# Side-chain replacements in a nanobody against a DUF503 family protein

The target was a bacterial DUF503 family protein.

Target sequence: MDDIRVTTGMLVLDLRLPHATSLKERRQELRSLLDRLRRLEFAAAQVGPADLQQRAFVAVSTVSGAPAQLEERLDQAEALAFGTAFEVSVLRRETGVWSGPSAW

Starting nanobody, numbered sequentially rather than by an antibody scheme: EVQLVESGGGLVQAGGSLRLSCAASGFPISTYKIYWYRQAPGKQRVVVASISRSGEEIYSNSVKGRFTISRDNAKNTVYLQMNSLKPEDTAVYYCARAFRGGSTDPDHWGQGTQVTVSS

Structure prediction before any mutation:
């Protein structure tokens, strides 16, 4: 009998747009990324300082019943970020696993 | 003991090519996602490419079409083939393996290899 297994994942991304000439330009790039992450059913939000002209931080999280699927989902989120005009650093990539007791 | 050792850096003219190697010891390279980062003078390290455990390759826009990441499991080595090099590619290049819980950075880094592209 299989236990309940929950895998969670989180990314924190440091996104730089070093050639941005305005806060508007950076906001447009960030909004586009957040929208695409959310359409793929990630939880995603800008975090940390909001007013930097050339930099933004994004948190992304997701959940899965399978650890291998979670790793693939986090890779998908990274691929979206890498495909933007941002220069990307991965500040954190963290996973957690919880298994329910067999006393069910 | 886990180690990552980069090599293959050097001085090259714009338009040229270099191949970087990241030799791993202490773990099978296929069991971790491996990143290539670079750090230009005065800037933060940024990701340029990664290869997943299953072999999926992901590239930043700045290098897509010019750089190719690959892995040779028999040699326990990841490579970065860099073509059509530009002066803005000048940086120290680091390989890193993926995070393991709680870390704010990849959990192991190499020492880096310098790439200098002259115009």
């Amino acid at each position: 009998m299989d236990d309940i297994r929950v895998t969670t994942g989180m990314l924190v991304l440091d996104l730089r747009l070093p050639h941005a000439t305005s806060l508007k330009e950076r906001r447009q790039e960030l909004r586009s990324l957040l929208d695409r992450l959310r359409r793929l059913e990630f939880a995603a939000a800008q975090v940390g300082p909001a007013d930097l002209q050339q930099r933004a931080f994004v948190a992304v999280s997701t959940v899965s019943g399978a650890p291998a699927q979670l790793e693939e989902r986090l890779d998908q989120a990274e691929a979206l970020a890498f495909g933007t005009a941002f220069e990307v650093s991965v500040l954190r990539r963290e996973t957690g696993v919880w298994s329910g007791p067999s006393a069910w | 003991e886990v180690q990552l050792v980069e090599s293959g850096g050097g001085l090259v003219q714009a338009g040229g090519s270099l191949r970087l190697s990241c030799a791993a010891s202490g773990f099978p390279i296929s069991t971790y996602k491996i990143y290539w980062y670079r750090q230009a003078p005065g800037k933060q390290r940024v990701v340029v490419a990664s290869i997943s455990r299953s072999g999926e390759e992901i590239y930043s826009n700045s290098v897509k079409g010019r750089f190719t990441i690959s892995r040779d499991n028999a040699k326990n080595t990841v490579y970065l083939q860099m073509n059509s090099l530009k002066p803005e590619d000048t940086a120290v290049y680091y390989c890193a393996r993926a995070f393991r819980g709680g870390s704010t950075d990849p959990d192991h880094w190499g020492q880096g290899t310098q790439v200098t592209v002259s115009s």

All structures and binding changes described here were predicted by a computational model, not observed in experiments.

1. The first variant carried G102→W in the binder's CDR3. The starting design could not be placed reliably on the target, so the glycine had no assignable contacts. Computed binding went down, and the starting design remained the incumbent, the best design so far. The variant's placement was also uncertain, leaving the decline unexplained.

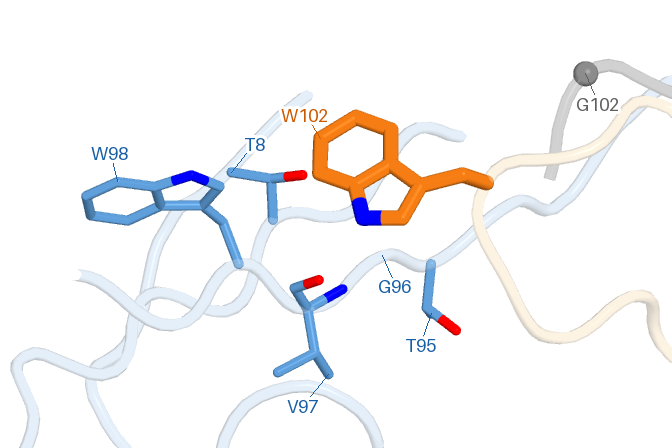
G102→W near target T8 and T95 to W98, with the old residue in gray, the new side chain in orange and target residues in blue. In every panel, a dashed line is a polar contact in that particular model; the text goes by what most predictions agree on, which may be fewer bonds.

2. The replacement S103→D put a negative charge at the next CDR3 position, where the serine likewise had no known partner. It was predicted to be tolerated, with no clear gain, and was not kept. The model still did not settle on a binding mode.

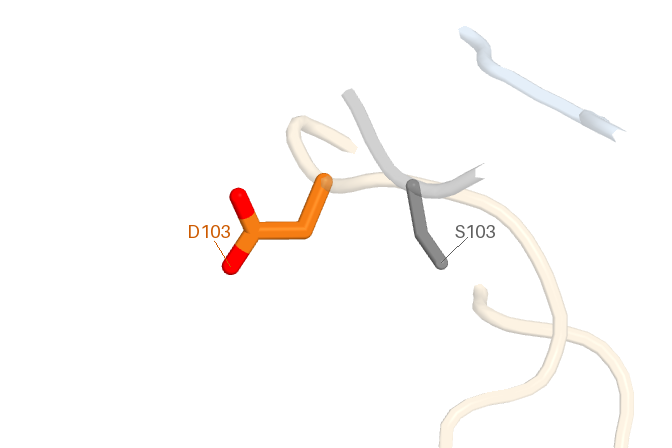
S103→D in the binder, with no target residue close enough to draw.

3. Two CDR3 replacements, A98→D and P106→S, were made together at positions whose contacts were still undefined. The pair was predicted to be advantageous, and this variant became the incumbent. The complex now had a well-defined arrangement, in which binder D98 formed a salt bridge with target R93 while lying near the like charge of target E71. Binder S106 made no consistent contact. The new charge or a loop freed from proline's constraint might have helped, but this variant could not separate the two.

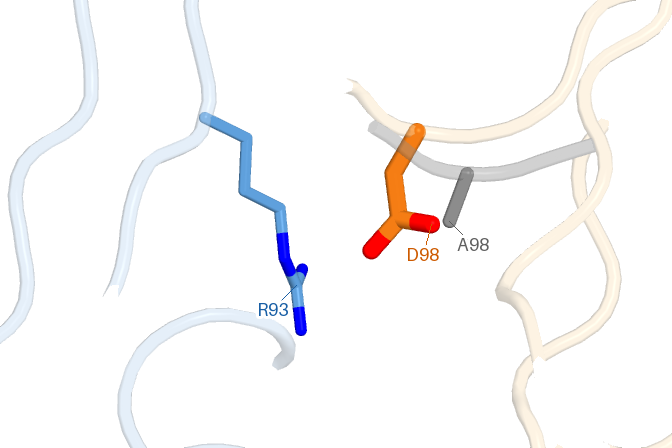
A98→D, shown with target R93.

4. In T104→D, an acid took the place of a CDR3 threonine that had no lasting contact with the target. Computed binding was essentially unchanged, and the threonine stayed. The aspartate found no partner either, which probably explains why the extra charge mattered so little.

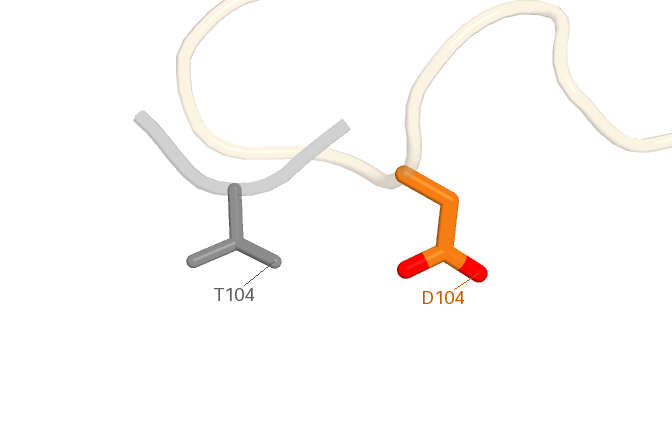
T104→D in CDR3, with no target residue within drawing range.

5. The CDR2 replacement Y59→V shortened a side chain that only grazed target F82. The variant was a better predicted binder and became the incumbent. Valine also only grazed F82, but other contacts shifted. Binder Y35 now packed against F82, and binder N61 exchanged a hydrogen bond to the backbone of target T84 for a backbone-to-backbone bond with F82. The benefit was therefore probably indirect, with the compact valine letting nearby residues settle around the end of the target helix.

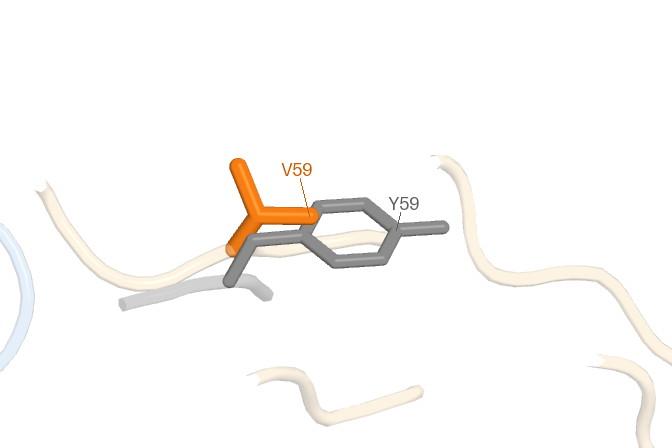
Y59→V in CDR2, with no target residue near enough to show.

6. This variant combined Y35→F in CDR1 with G101→L in CDR3. The tyrosine had hydrogen-bonded to target E78 and packed against target E78, F82 and V90, while the glycine had brushed target T95. Computed binding fell sharply, and neither replacement was kept. The nanobody could no longer be positioned with confidence. Phenylalanine lacks the hydroxyl that bonded to E78, and leucine adds bulk and restricts a flexible loop, so either or both could have been responsible.

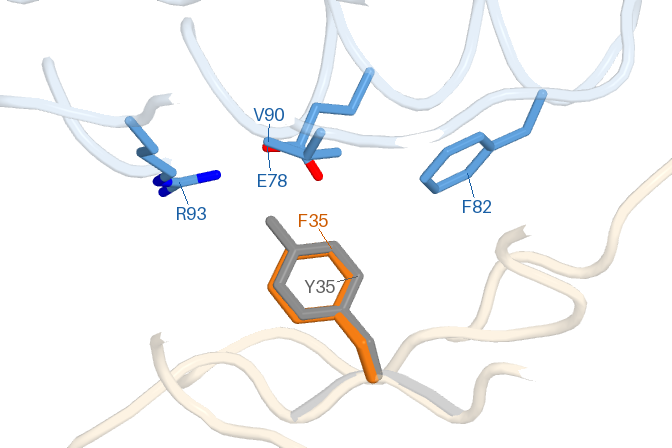
Y35→F among target E78, F82, V90 and R93.

7. With V59→F, an aromatic ring returned to the position where valine made marginal contact with target F82. The replacement was predicted to be damaging, so valine was retained. The ring itself made no more than the same light contact. Binder Y35 lost its packing on F82, and binder N61 traded its backbone bond with F82 for the earlier one to target T84. Binder E56 also approached the like charge of target D75. Undoing the arrangement seen in variant 5 apparently outweighed new packing between binder F99 and target E94.

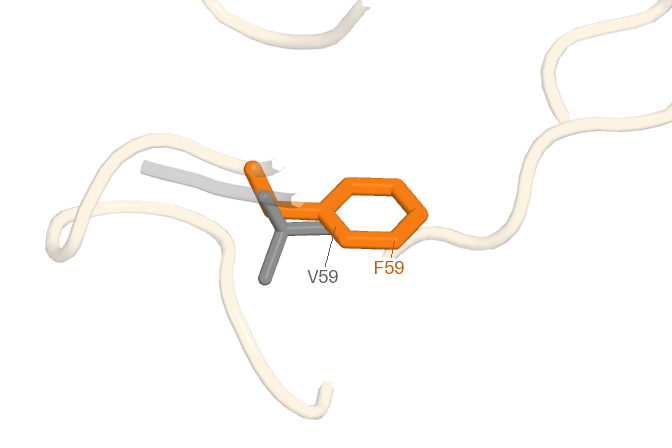
V59→F in the binder, with no target residue close enough to appear.

8. The replacements S50→F in CDR2 and F99→E in CDR3 altered two residues with only glancing contacts, the serine with target F82 and the phenylalanine with target R93. The result was a much poorer predicted binder, and the incumbent stood. No reliable complex emerged. A large ring at position 50 may have crowded the interface, or the loop may have needed its aromatic residue at 99, but neither effect was isolated.

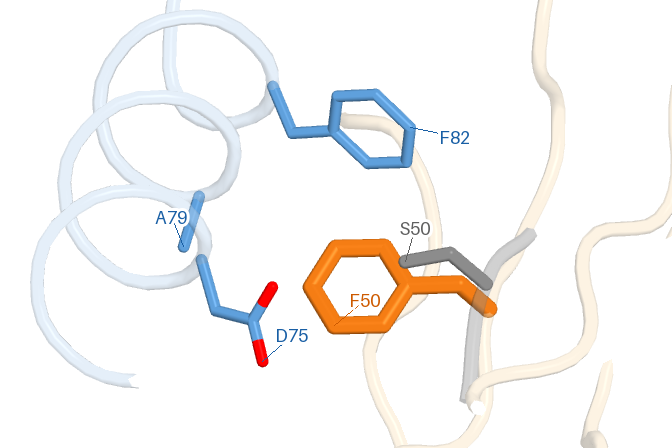
S50→F, shown with target D75, A79 and F82.

9. In CDR1, P28→T replaced a proline that made no persistent contact with the target. Computed binding went up, and the variant became the incumbent. Threonine made no such contact either, so the contacts did not explain the gain. An effect on the shape or flexibility of the loop was one possibility.

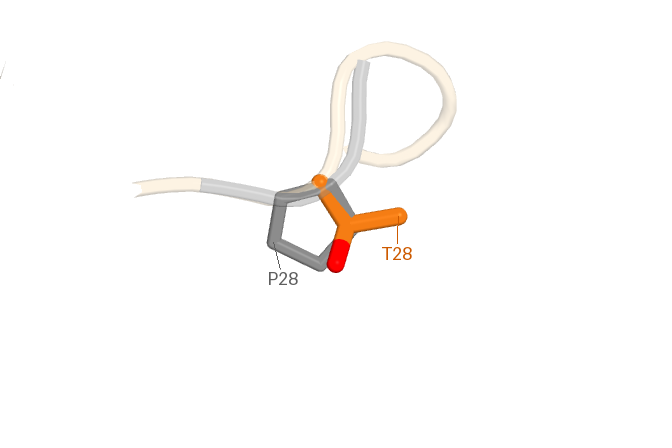
P28→T in CDR1, with no target residue in drawing range.

10. The pair S50→E and F99→E introduced two acids. Binder S50 had lightly touched target F82, and binder F99 had skimmed target R93 and E94. The combination was predicted to be severely damaging and was discarded. The binding mode became uncertain, perhaps because the added charges were repelled by a surface bearing target D75, E78 and E94. Since variant 8 also contained F99→E, that replacement was a shared suspect, but it was never tested alone.

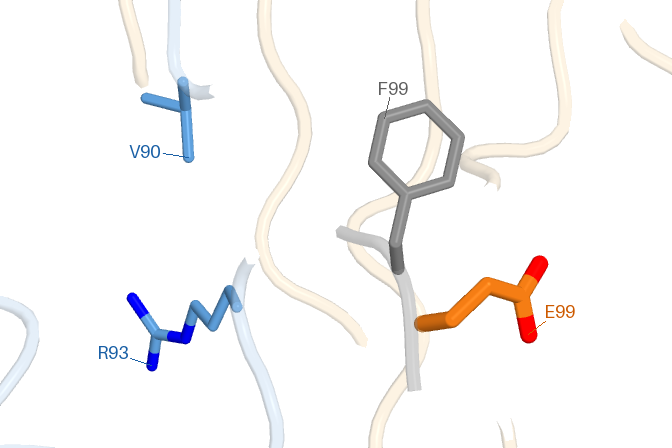
F99→E beside target V90 and R93.

11. The replacement K33→P removed a CDR1 lysine that packed against target D75 and formed salt bridges with target D75 and E78, while lying near the positive charge of target R93. Computed binding dropped steeply, and the lysine was kept. The variant had no dependable placement. Proline cannot pair with the two acids on the target helix, and it may also have disturbed the binder's backbone.

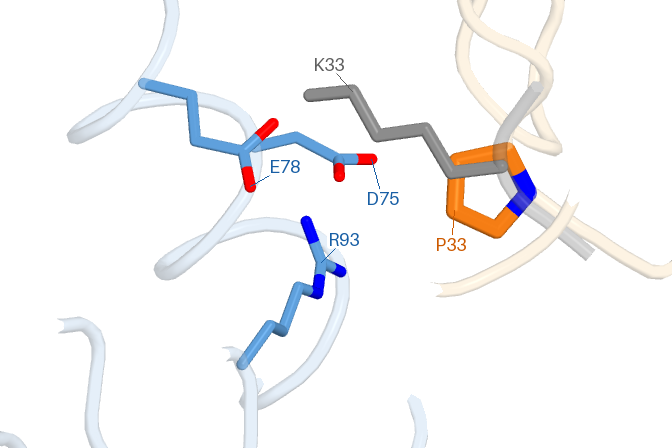
K33→P, shown with target D75, E78 and R93.

12. Next, K33→N was combined with I58→D in CDR2. The lysine had bridged target D75 and E78, and the isoleucine had rested against target A79 and F82. This variant was a far poorer predicted binder and was set aside. The model found no convincing complex. Asparagine is shorter than lysine and uncharged, while aspartate is ill suited to a nonpolar patch, so both replacements plausibly contributed, in unknown shares.

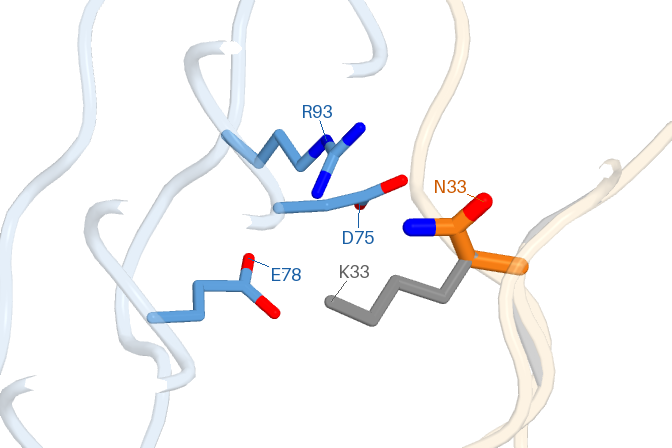
K33→N near target D75, E78 and R93.

13. In V59→M, a longer, flexible side chain replaced the valine at the fringe of target F82. Computed binding went down, and the incumbent was unchanged. Methionine touched F82 just as lightly, but binder N61 lost its backbone-to-backbone bond with F82 and bonded instead to the backbone of target G83 and T84. That bond to F82 was missing with tyrosine, phenylalanine and methionine alike, suggesting that larger residues at position 59 displaced the neighboring binder backbone.

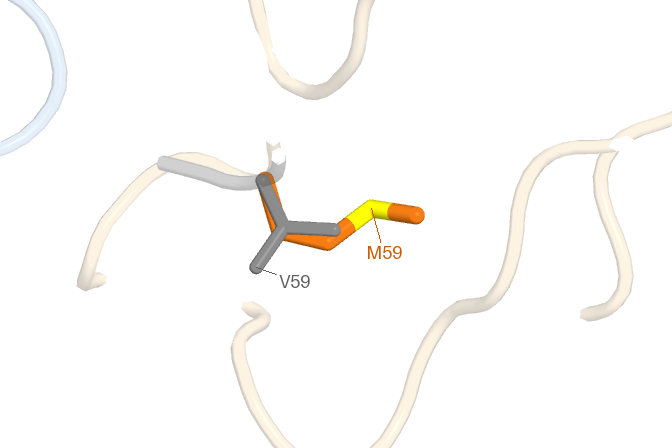
V59→M in CDR2, with no target residue near enough to draw.

14. The single replacement K33→F put an aromatic ring in place of the lysine that paired with target D75 and E78. It was predicted to be strongly damaging and was not adopted. No trustworthy placement remained. Phenylalanine offers packing surface without proline's backbone restrictions, so the simplest reading of all the variants at position 33 was that the site needed lysine's positive charge and reach.

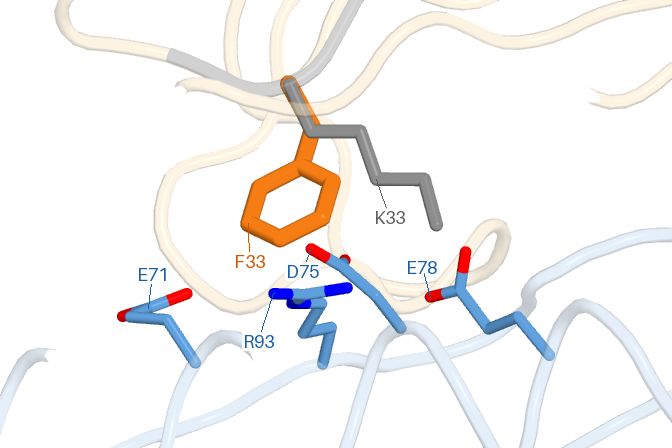
K33→F among target E71, D75, E78 and R93.

15. In CDR2, S52→F enlarged a serine that just reached target D75. Computed binding fell a long way, and the serine stayed. The nanobody's position on the target became unresolved. A bulky nonpolar ring here may have crowded D75 or shielded its charge from water without offering a hydrogen bond in return.

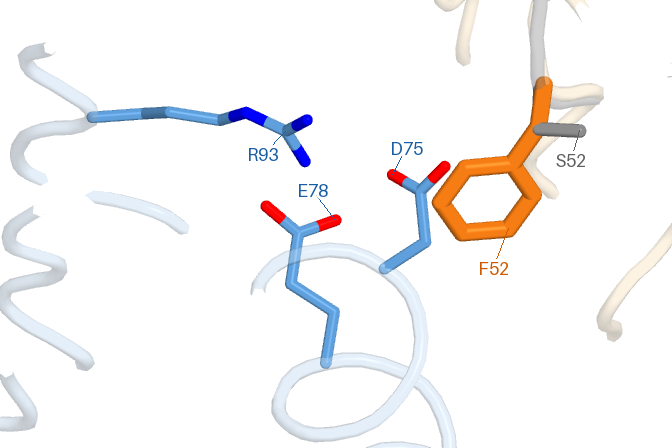
S52→F, shown with target D75, E78 and R93.

16. The replacement S52→L put an aliphatic side chain in place of the same serine at the edge of target D75. This too gave a much poorer predicted binder, and the incumbent held. Again no complex could be assigned with confidence. The difficulty thus seemed to extend beyond aromatic rings to nonpolar bulk beside the target's carboxylate.

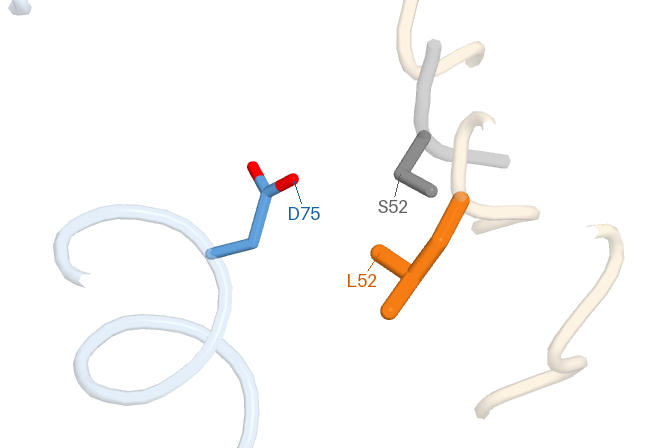
S52→L next to target D75.

17. With I58→V, one carbon was trimmed from the CDR2 residue that lay against target A79 and F82. The replacement was predicted to be advantageous, and the variant became the incumbent. Valine packed against the same two residues, so the contacts did not reveal the reason. The smaller side chain may have fitted more comfortably against the helix while preserving the nonpolar contact.

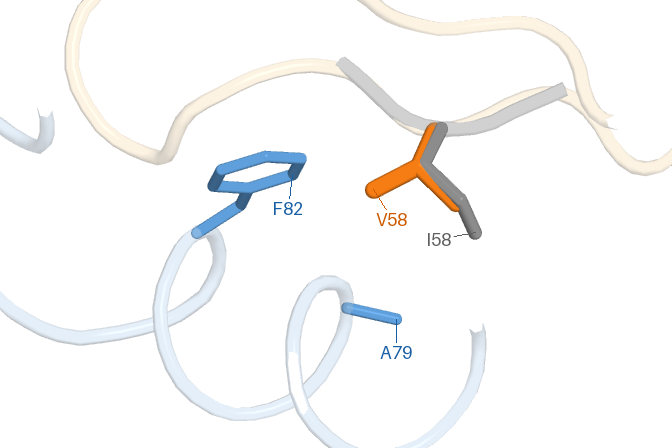
I58→V, shown with target A79 and F82.

18. In S52→N, a polar amide replaced the serine that made slight contact with target D75. The change was predicted to be tolerated but brought no clear advantage, so it was not carried forward. Asparagine packed against D75 and hydrogen-bonded to it, while binder R53 lost its salt bridge with target E71. The gain and loss may have cancelled. Because asparagine is close to leucine in shape, the contrast with variant 16 suggested that polarity mattered here.

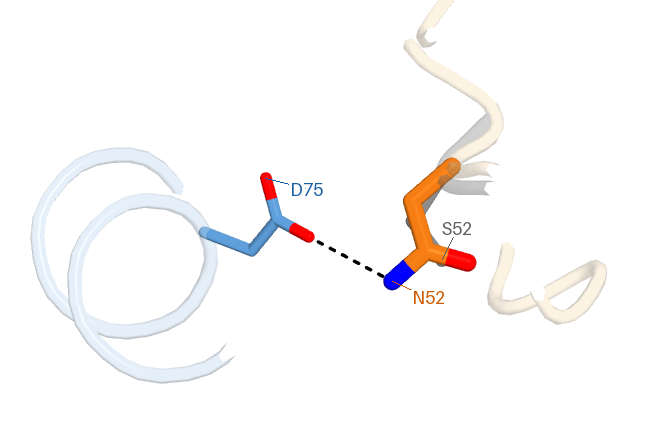
S52→N beside target D75.

19. The replacement D98→G removed the CDR3 aspartate that formed a salt bridge with target R93 and lay near target E71. Computed binding stayed about level, and the incumbent kept its aspartate. Glycine had no consistent contact with the target. Attraction to R93 may have been offset by repulsion from E71, leaving little to lose. This result also cautioned against crediting the gain in variant 3 to the salt bridge.

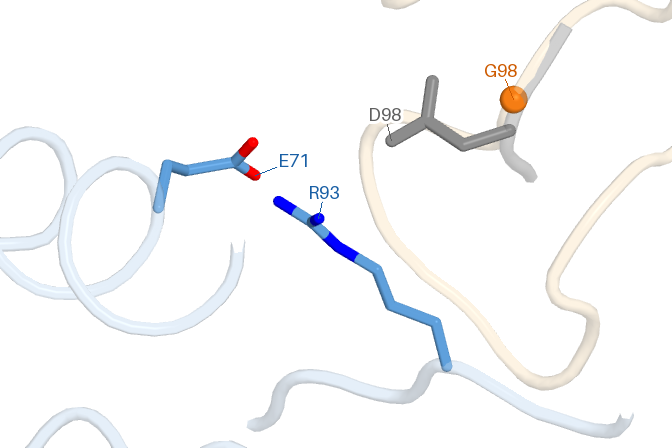
D98→G, shown with target E71 and R93.

The best design overall was variant 17, which carried P28→T, I58→V, Y59→V, A98→D and P106→S. It was a far better predicted binder than the starting nanobody, and its interface was modelled with confidence.

Final sequence: EVQLVESGGGLVQAGGSLRLSCAASGFTISTYKIYWYRQAPGKQRVVVASISRSGEEVVSNSVKGRFTISRDNAKNTVYLQMNSLKPEDTAVYYCARDFRGGSTDSDHWGQGTQVTVSS

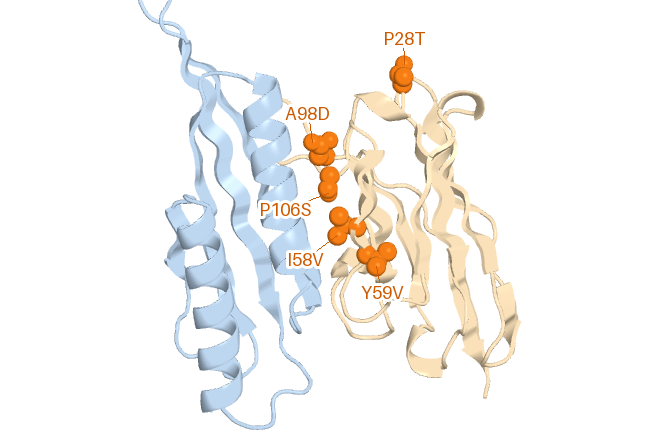
The whole final complex, with the target in pale blue, the binder in pale orange and the side chains that differ from the start as orange spheres.

Taken together, the predictions favored a binder that matched both the acidic and the nonpolar parts of the target helix running from E71 to G83. On the acidic part, binder K33 paired with target D75 and E78, binder R53 paired with target E71, and binder Y35 hydrogen-bonded to target E78. The case for a long, positive side chain at position 33 was the strongest, whereas the tyrosine at 35 was changed only as part of a pair. On the nonpolar part, binder Y35, V47 and V58 gathered around target F82, with V58 also covering target A79. Compact valines were preferred at binder positions 58 and 59, the latter apparently because it allowed the backbone of binder N61 to bond with that of target F82.

Framework residues extended the modelled interface over the target's strands, although none was varied. Binder Y37 hydrogen-bonded to the backbone of target V90, and binder Q44 bonded to target R16 and R55. Binder V46 packed against target E87, while the backbones of binder R45 and V47 bonded to target S89 and V88, respectively.

Elsewhere in the binder, the predictions favored a small polar residue at 52 and threonine over proline at 28, and they were largely indifferent to aspartate or glycine at 98. They disfavored removing the lysine at 33, placing nonpolar bulk at 52, enlarging the residue at 59 and, in the starting design, putting tryptophan at 102. They also weighed against phenylalanine at 35, phenylalanine or glutamate at 50, an acid at 58 or 99, and leucine at 101, though each of these was seen only alongside another replacement.